The starting design is an antibody Fv directed at a bacterial DUF433 domain-containing protein, which it meets mainly through its heavy-chain loops. All structures and binding effects described here come from computation, with no laboratory measurement behind them.

Target: MFQPTQYNLIQKTPGVCGGNARIRDTRIPVWTLVSFRQQGVSEQELLENYPGLNQQDLTAAWSYYAQHSAEIDQIIADDN

Starting design: VH: QVQLQQPGAELVKPGASVKLSCKASGYSFSSSYMHWVKQRPGHGLEWIGEIYPSNGGTNYNEKIQKKATLTADKSSSTAFMQLSSLTSEDSAVYYCARDMGSPFFDVWGAGTTVTVSS VL: DILLTQSPAILSVSPGERVSFSCRASQSIEKQLHWYQQRTNGSPRLLIKYADKLESGIPSRFSGSGSGTDFTLSINSVESEDIANYYCQQGKSLPLTFGSGTKLEIK

Folding the sequences together gives this model.
């Protein structure tokens, strides 16, 4: 069975967010959300600060990080 | 607390250049776009452009005669806008503003008033 | 470019009255319309994001509505501190654009 859900929830686009993985067609990069989570920011606070996002978007970001941790960790390290 | 610090005023001569600064504090400088907005007396707000400090990528408002060059220095958490070939029409308040990717501007600097006079 | 038309240019109301500000987009921007307040000699302050989401720290007398091309900012009981210019801004496409503003006066 084809499951078309989650298509384009995380995408990379040259020239947007520096080419980093982002949520859908927003300009909200996965690395930024992960960085805030690592600093202790709650999911509720993230959704309040990013009203264009929903819980499914956050879940997709965490799933992406779990599968691409080296990529995201490097971007966070380069920000420091 | 998140703050964007801008110098209050710059007095410059016609034909000269000026480099305006916007120092960010209270958040990770690379986590969001930085935008610049012009406001001439009686003319409202005009978007100049944006920079993504993580890699220095920029986009400019192509409808405005390109006067601005945007740069960012991650080590000092400072965004810069250089304005060149200044004329009296460039006399304005210039704001920097943070955009966390939505885009809307949740934090604004106090603005730098640029006065171009002979 | 997406043009934002604000009307009227000036609103003059008595303290305690309800007031509404209009912003119309030249094409659909869905809910990507944001509202700012700018007091005299101040920088803009975000009031409403995504058409109808109140920014943290903004008084609950402010509200927003609309989708597509027609948007409204409302103040349900105007106070003297609300004397300011109000601007809408679209976030749908570059270049980002602002409306020309509506000045609120208290008579």
């Amino acid at each position: 069975m084809f499951q078309p859900t989650q298509y384009n929830l995380i995408q990379k686009t040259p020239g947007v967010c520096g080419g980093n993985a982002r949520i859908r067609d927003t300009r909200i990069p996965v690395w930024t959300l992960v960085s805030f989570r690592q600093q202790g920011v709650s999911e509720q606070e993230l959704l309040e600060n990013y009203p264009g996002l929903n819980q499914q978007d956050l879940t997709a970001a965490w799933s992406y990080y779990a599968q691409h941790s080296a990529e995201i960790d490097q971007i966070i390290a380069d920000d420091n | 607390q998140v703050q964007l610090q801008q110098p209050g005023a710059e007095l410059v001569k016609p034909g000269a250049s000026v480099k305006l600064s916007c120092k960010a504090s209270g958040y990770s400088f690379s986590s969001s776009y930085m935008h610049w907005v012009k406001q001439r007396p009686g003319h409202g707000l005009e978007w100049i452009g944006e920079i993504y400090p993580s890699n220095g990528g920029t986009n400019y408002n192509e409808k405005i005669q390109k006067k601005a060059t945007l740069t960012a220095d991650k080590s000092s958490s400072t965004a810069f806008m250089q304005l060149s070939s200044l004329t009296s029409e460039d006399s304005a308040v210039y704001y920097c503003a943070r955009d966390m990717g939505s885009p809307f501007f949740d934090v604004w600097g106090a603005g730098t008033t640029v006065t171009v006079s002979s | 470019d997406i043009l934002l038309t604000q009307s009227p240019a000036i609103l003059s109301v008595s303290p305690g009255e309800r007031v509404s500000f209009s912003c119309r987009a030249s094409q659909s921007i869905e809910k990507q319309l944001h509202w700012y307040q700018q007091r005299t000699n101040g920088s803009p302050r975000l009031l409403i994001k995504y058409a109808d989401k109140l920014e943290s720290g903004i008084p609950s007398r402010f509200s927003g509505s609309g989708s597509g091309t027609d948007f409204t900012l409302s103040i349900n009981s105007v106070e003297s501190e609300d004397i300011a210019n109000y601007y809408c801004q679209q976030g749908k496409s570059l270049p980002l654009t602002f409306g020309s503003g509506t000045k609120l006066e208290i008579k």

Numbering runs sequentially along each chain. Target Arg27 forms salt bridges with heavy-chain Glu50 and Asp99, while heavy-chain Tyr33 and Tyr52 lie against target Cys17. On one flank, heavy-chain Ser28 and Ser30 hydrogen-bond to target Asp79. On the other, heavy-chain Phe104 and light-chain Lys49 and Tyr50 gather around target Pro51.

The first step is heavy-chain p.Ser102Glu, in CDR-H3, where the serine only grazes target Ile28. It is strongly favored by the calculation and is carried forward. Glutamate packs against target Tyr50 and Pro51 and hydrogen-bonds to the Gly52 backbone, so its length probably lets it reach a loop that serine could not.

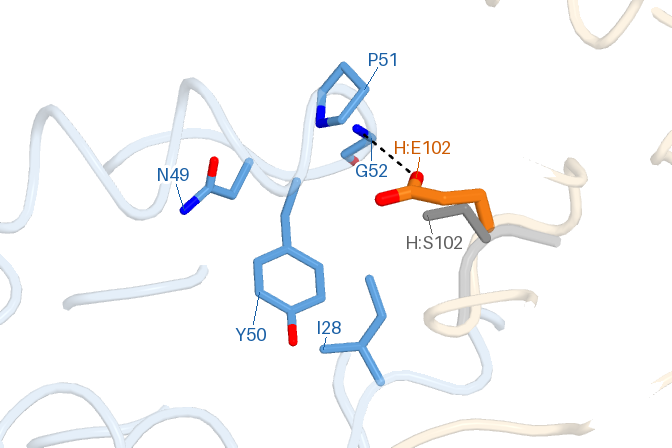
Heavy-chain p.Ser102Glu beside target Tyr50, Pro51 and Gly52, with the old side chain gray, the new one orange and target residues blue. These views use one predicted model apiece and draw its polar contacts as dashes; the text follows the consensus of the predictions, so the two can differ.

Heavy-chain p.Ser30Leu replaces a CDR-H1 serine that hydrogen-bonds to target Asp79. This variant is predicted to bind worse than the best design so far. Leucine merely brushes target Trp31 and Asp79, apparently giving up a polar bond for little packing.

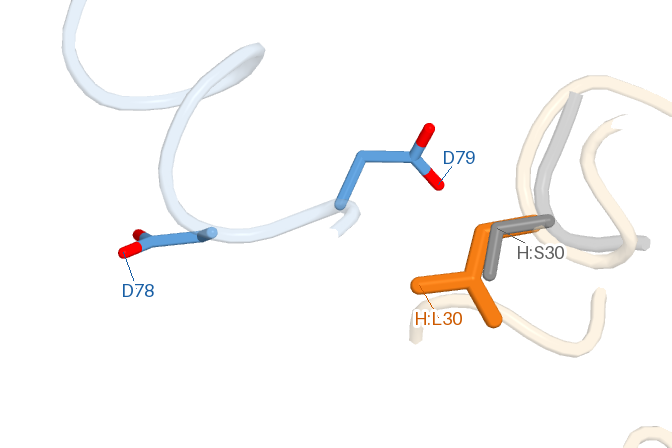
Heavy-chain p.Ser30Leu near target Asp78 and Asp79.

Next comes heavy-chain p.Ser31Leu + light-chain p.Tyr50Gly. The serine rests on target Trp31, and the CDR-L2 tyrosine covers target Pro51 and Gly52. The pair underperforms in silico. Leucine spreads over target Trp31, Thr32 and Phe36, but glycine hardly reaches Pro51. Losing the ring may outweigh the new packing, though the two effects cannot be separated.

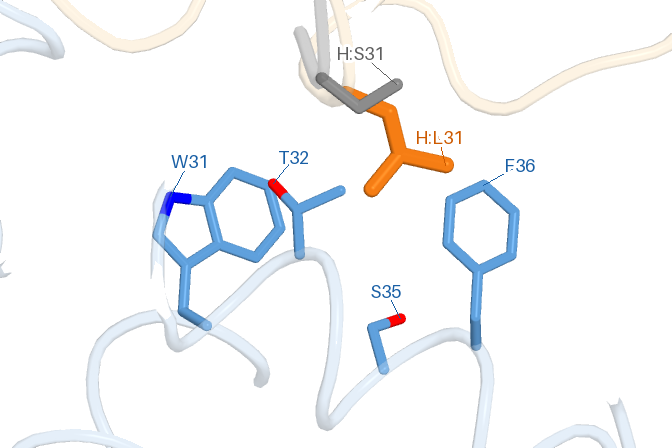
Heavy-chain p.Ser31Leu with target Trp31, Thr32 and Phe36.

Light-chain p.Tyr50His puts a smaller ring in that same spot over target Pro51 and Gly52. It is predicted to be deleterious. Histidine retains Pro51 but not Gly52, and heavy-chain Glu102 loses its own packing on Pro51, suggesting that the larger ring helps seat this loop.

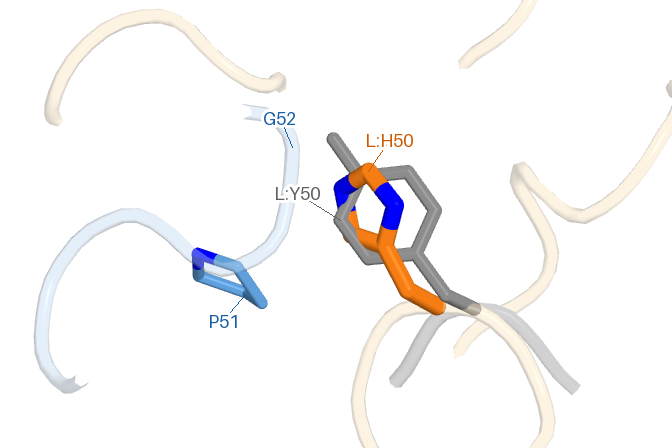
Light-chain p.Tyr50His with target Pro51 and Gly52.

In CDR-H2, heavy-chain p.Tyr52Met removes a tyrosine that packs on target Cys17 and Gly18 and hydrogen-bonds to Trp31. The design is predicted to bind much worse. Methionine makes only glancing contact with target Pro29, and heavy-chain Tyr33 and Asp99 lose their polar bonds to the target. A flexible chain seems a poor substitute for a flat ring with a hydroxyl.

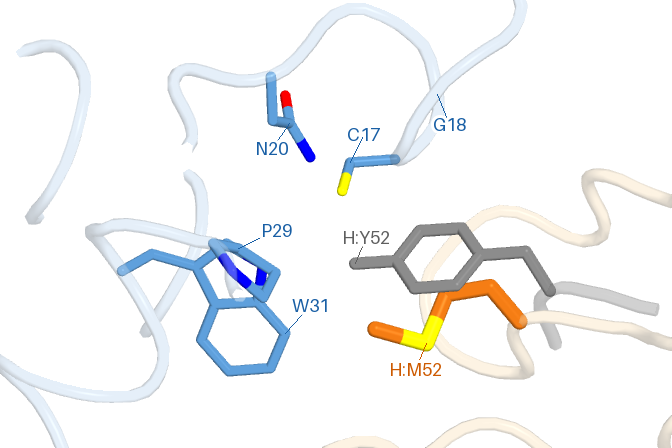
Heavy-chain p.Tyr52Met among target Cys17, Gly18, Pro29 and Trp31.

Heavy-chain p.Ser31Val returns to the serine resting on target Trp31. It outperforms the best design so far in silico and joins Glu102. Valine packs on target Thr32 and Phe36, and a compact hydrophobic group plausibly suits this helix face. The gain comes despite loss of the heavy-chain Ser28 bond to target Asp79 and the heavy-chain Asp99 salt bridge to target Arg27.

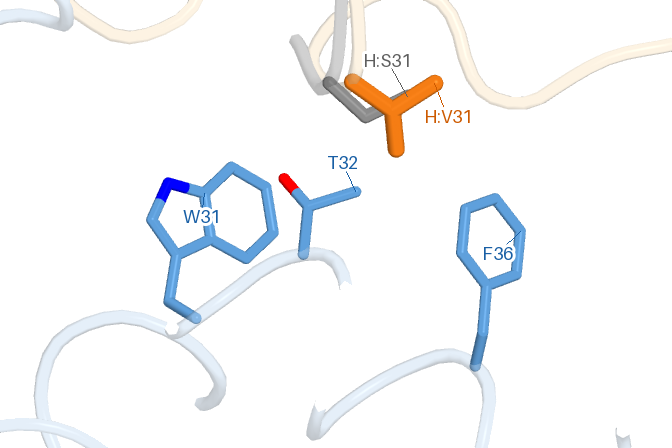
Heavy-chain p.Ser31Val with target Trp31, Thr32 and Phe36.

Light-chain p.Lys31Asp reverses the charge of a CDR-L1 residue with no stable target contact. The calculation disfavors it. Aspartate makes no stable contact either, so any effect is presumably indirect. Several heavy-chain contacts shift, including loss of the Tyr52 bond to target Trp31, but the cause is unclear.

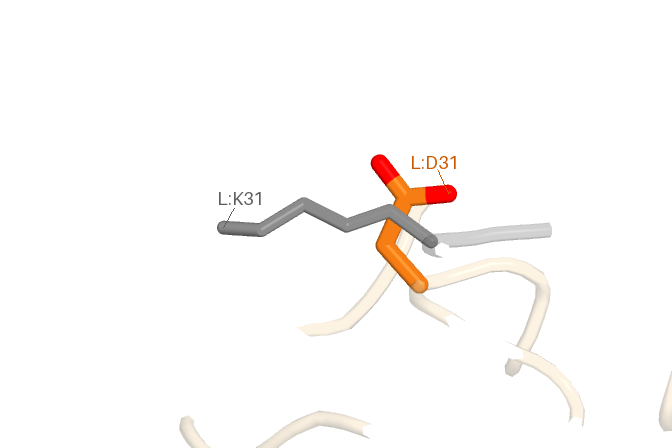
Light-chain p.Lys31Asp, with no target residue close enough to draw.

With heavy-chain p.Tyr52Ser, the tyrosine spanning target Cys17, Gly18 and Trp31 gives way to a small polar residue. The substitution is predicted to be strongly deleterious. Serine holds no lasting contact with the target. Taken with methionine, this suggests that the site needs the ring's shape and reach, which a hydroxyl alone cannot supply.

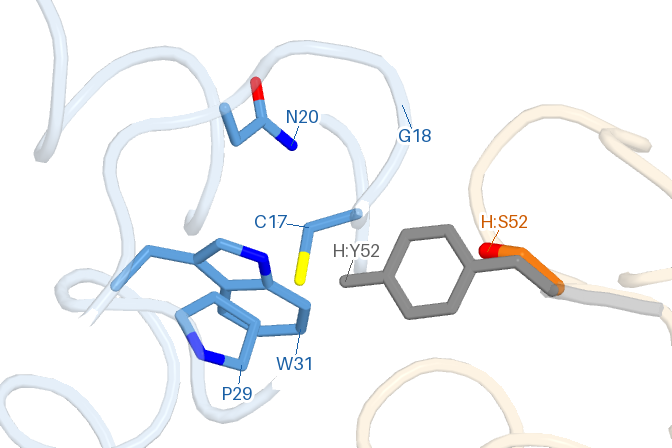
Heavy-chain p.Tyr52Ser with target Cys17, Gly18 and Trp31.

Heavy-chain p.Gly101Asn adds a side chain where CDR-H3 makes a backbone-to-backbone hydrogen bond with target Arg27. The result is predicted to bind worse. Asparagine bonds to the target's Arg27 backbone and Tyr50 and packs on Ile28 and Pro29. However, heavy-chain Val31 leaves target Thr32 and Phe36, and heavy-chain Met100 leaves target Tyr50, as though the added bulk displaces its neighbors.

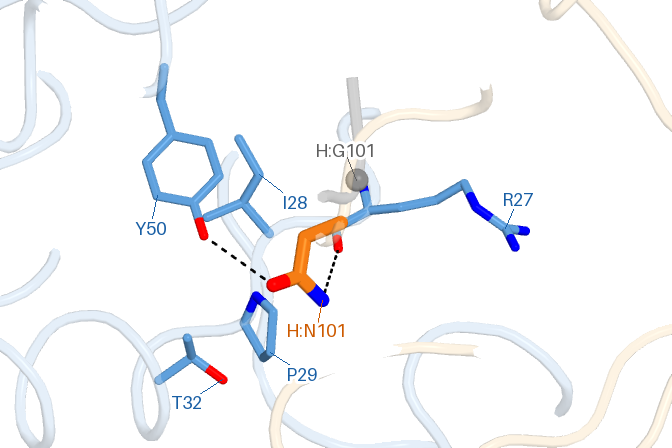
Heavy-chain p.Gly101Asn among target Arg27, Ile28, Pro29 and Tyr50.

Light-chain p.Tyr50His now replaces the tyrosine over target Pro51 and Gly52 in the design carrying heavy-chain Val31. Here it is strongly disfavored by the calculation. Histidine again keeps only Pro51, pointing to the same shortfall in coverage, although the contacts do not explain the larger penalty.

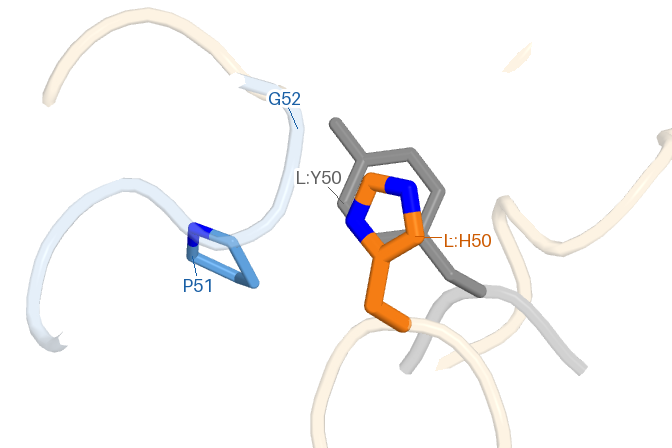
Light-chain p.Tyr50His beside target Pro51 and Gly52.

Heavy-chain p.Met100Val shortens a CDR-H3 residue that lies against target Tyr50. It underperforms by a wide margin in silico. Valine still touches that tyrosine, while heavy-chain Val31 loses target Phe36. A short, branched side chain may fit here less well than flexible methionine, but the contacts change little for so large an effect.

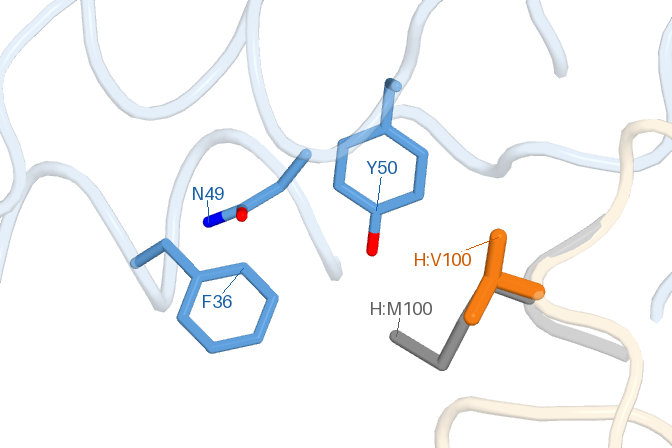
Heavy-chain p.Met100Val with target Phe36, Asn49 and Tyr50.

The next step, heavy-chain p.His35Gln + light-chain p.Tyr50Ser, changes a histidine at the fringe of target Arg27 and the tyrosine covering target Pro51 and Gly52. The combination is predicted to bind much worse. Glutamine stays as marginal as histidine, and serine keeps only Pro51. The missing ring is the likelier cause, though neither substitution is tested alone.

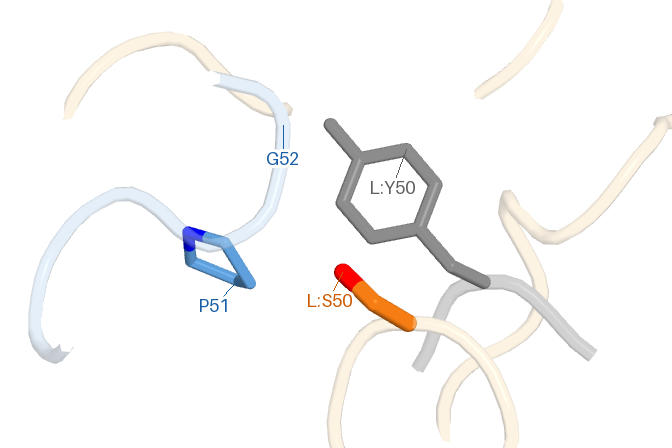
Light-chain p.Tyr50Ser with target Pro51 and Gly52.

Light-chain p.Tyr50Thr places a small, branched residue at that same contact with target Pro51 and Gly52. The calculation strongly disfavors it. Threonine touches Pro51 alone, and heavy-chain Val31 slips off target Phe36. Every replacement tried here loses Gly52, which argues that tyrosine's broad face matters.

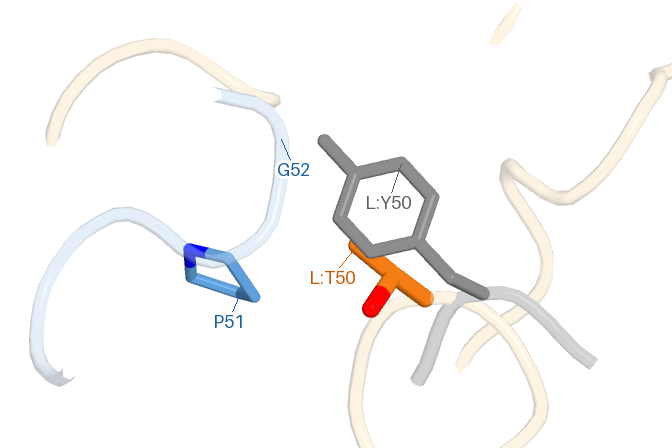
Light-chain p.Tyr50Thr with target Pro51 and Gly52.

Heavy-chain p.Gly101Ala + p.Glu102Asp alters both the glycine bonded to target Arg27 and the glutamate reaching target Tyr50, Pro51 and Gly52. Together they are predicted to be strongly deleterious. Alanine packs on target Ile28 and Tyr50 but lacks the backbone bond, and aspartate only skims target Thr26 and Gly52. Aspartate looks too short, although either change could account for the result.

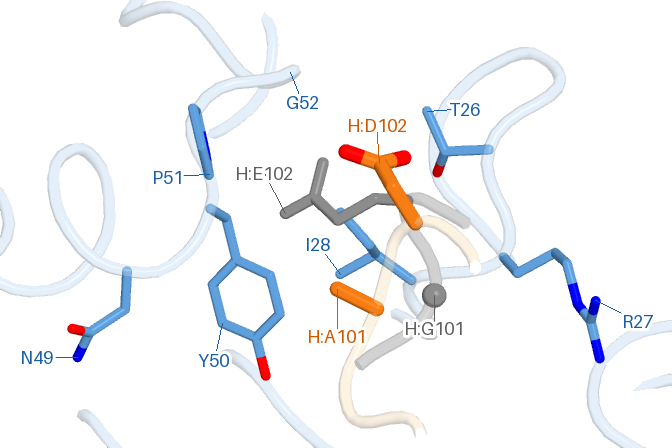
Heavy-chain p.Gly101Ala + p.Glu102Asp with target Arg27, Ile28, Tyr50, Pro51 and Gly52.

Heavy-chain p.Gly101Ala alone adds just a methyl group beside the backbone bond to target Arg27. It is predicted to bind much worse than the best design so far. Alanine touches target Ile28, but the bond disappears, and heavy-chain Met100 and Glu102 lose target Tyr50 and Pro51, respectively. The loop probably needs glycine's small size or backbone freedom, with asparagine's hydrogen bonds having partly offset the cost of a side chain.

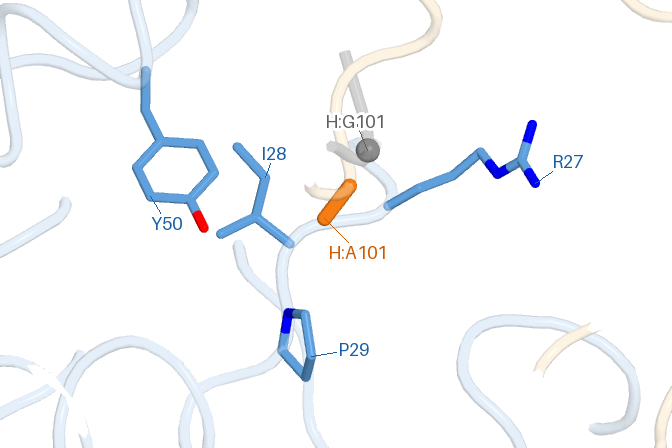
Heavy-chain p.Gly101Ala with target Arg27, Ile28, Pro29 and Tyr50.

Heavy-chain p.Ser54His + p.Pro103Leu changes a CDR-H2 serine barely within reach of target Trp31 and Asp79, and a CDR-H3 proline with no stable target contact. The pair is predicted to be beneficial, and both are kept. Histidine packs on Trp31 and Asp79 and hydrogen-bonds to the latter, while leucine lies against target Arg27. Heavy-chain Lys74, in the framework, gains a salt bridge to target Asp79, and heavy-chain Asp99 regains its bridge to Arg27. Both substitutions plausibly fill unused space, so neither can take sole credit.

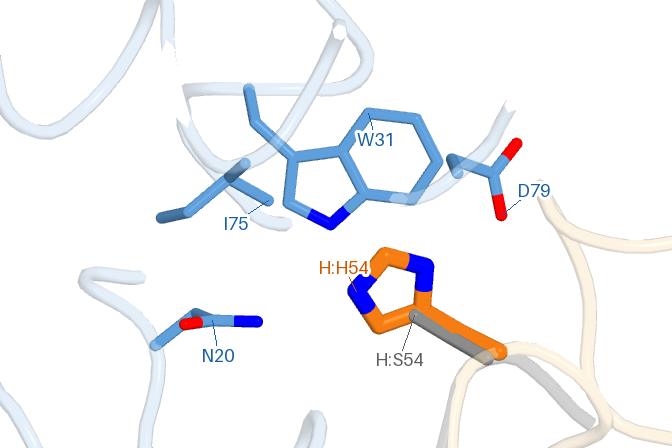
Heavy-chain p.Ser54His with target Trp31, Ile75 and Asp79.

In heavy-chain p.Tyr33Ala + p.Tyr52Phe, the first tyrosine packs on target Arg27 and bonds to the Cys17 backbone, and the second spans target Cys17, Gly18 and Trp31. This design underperforms badly in silico. Alanine loses stable contact, and phenylalanine packs on Cys17 and Arg27 but has no hydroxyl to bond with Trp31. The heavy-chain Asp99 salt bridge also goes. The lost ring and hydrogen bonds probably contribute, in unknown proportions.

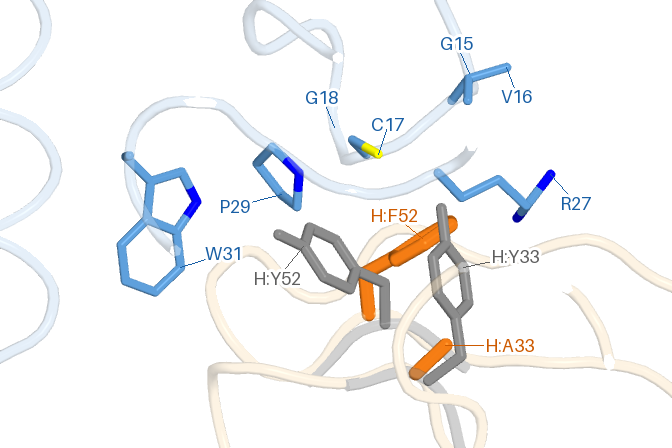
Heavy-chain p.Tyr33Ala + p.Tyr52Phe with target Cys17, Gly18, Arg27 and Trp31.

The best design overall carries heavy-chain p.Ser31Val + p.Ser54His + p.Ser102Glu + p.Pro103Leu, with the light chain unchanged. It is predicted to bind much better than the starting design, and its interface is modelled with confidence.

Final design: VH: QVQLQQPGAELVKPGASVKLSCKASGYSFSVSYMHWVKQRPGHGLEWIGEIYPHNGGTNYNEKIQKKATLTADKSSSTAFMQLSSLTSEDSAVYYCARDMGELFFDVWGAGTTVTVSS VL: DILLTQSPAILSVSPGERVSFSCRASQSIEKQLHWYQQRTNGSPRLLIKYADKLESGIPSRFSGSGSGTDFTLSINSVESEDIANYYCQQGKSLPLTFGSGTKLEIK

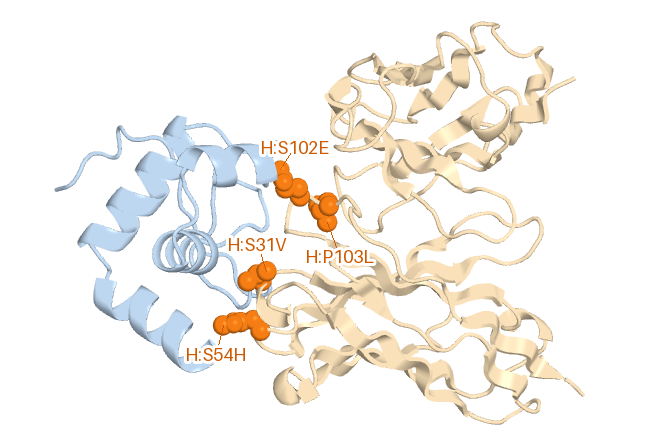
The final complex, with the target pale blue, the binder pale orange and side chains that differ from the start as orange spheres.

For this target, the predictions favor a binder that surrounds Arg27 and covers the surfaces on either side. Heavy-chain Glu50 and Asp99 supply negative charge to the arginine, and Gly101 pairs with its backbone. The target's Tyr50–Gly52 loop is best served by a long acidic residue at heavy-chain 102, methionine at heavy-chain 100 and tyrosine at light-chain 50. The patch around target Cys17 favors tyrosine at heavy-chain 52 and probably 33, while target Thr32 and Phe36 suit a compact hydrophobe at heavy-chain 31. Target Asp79 takes polar partners such as heavy-chain Ser30 and His54, the latter supported only together with Leu103.

The calculations argue against shrinking these tyrosines, adding a side chain at heavy-chain 101, shortening heavy-chain Met100 to valine, putting leucine at heavy-chain 30 or making light-chain Lys31 acidic. The predicted gains come from positions that were making little contact, with the established aromatic and backbone interactions left in place.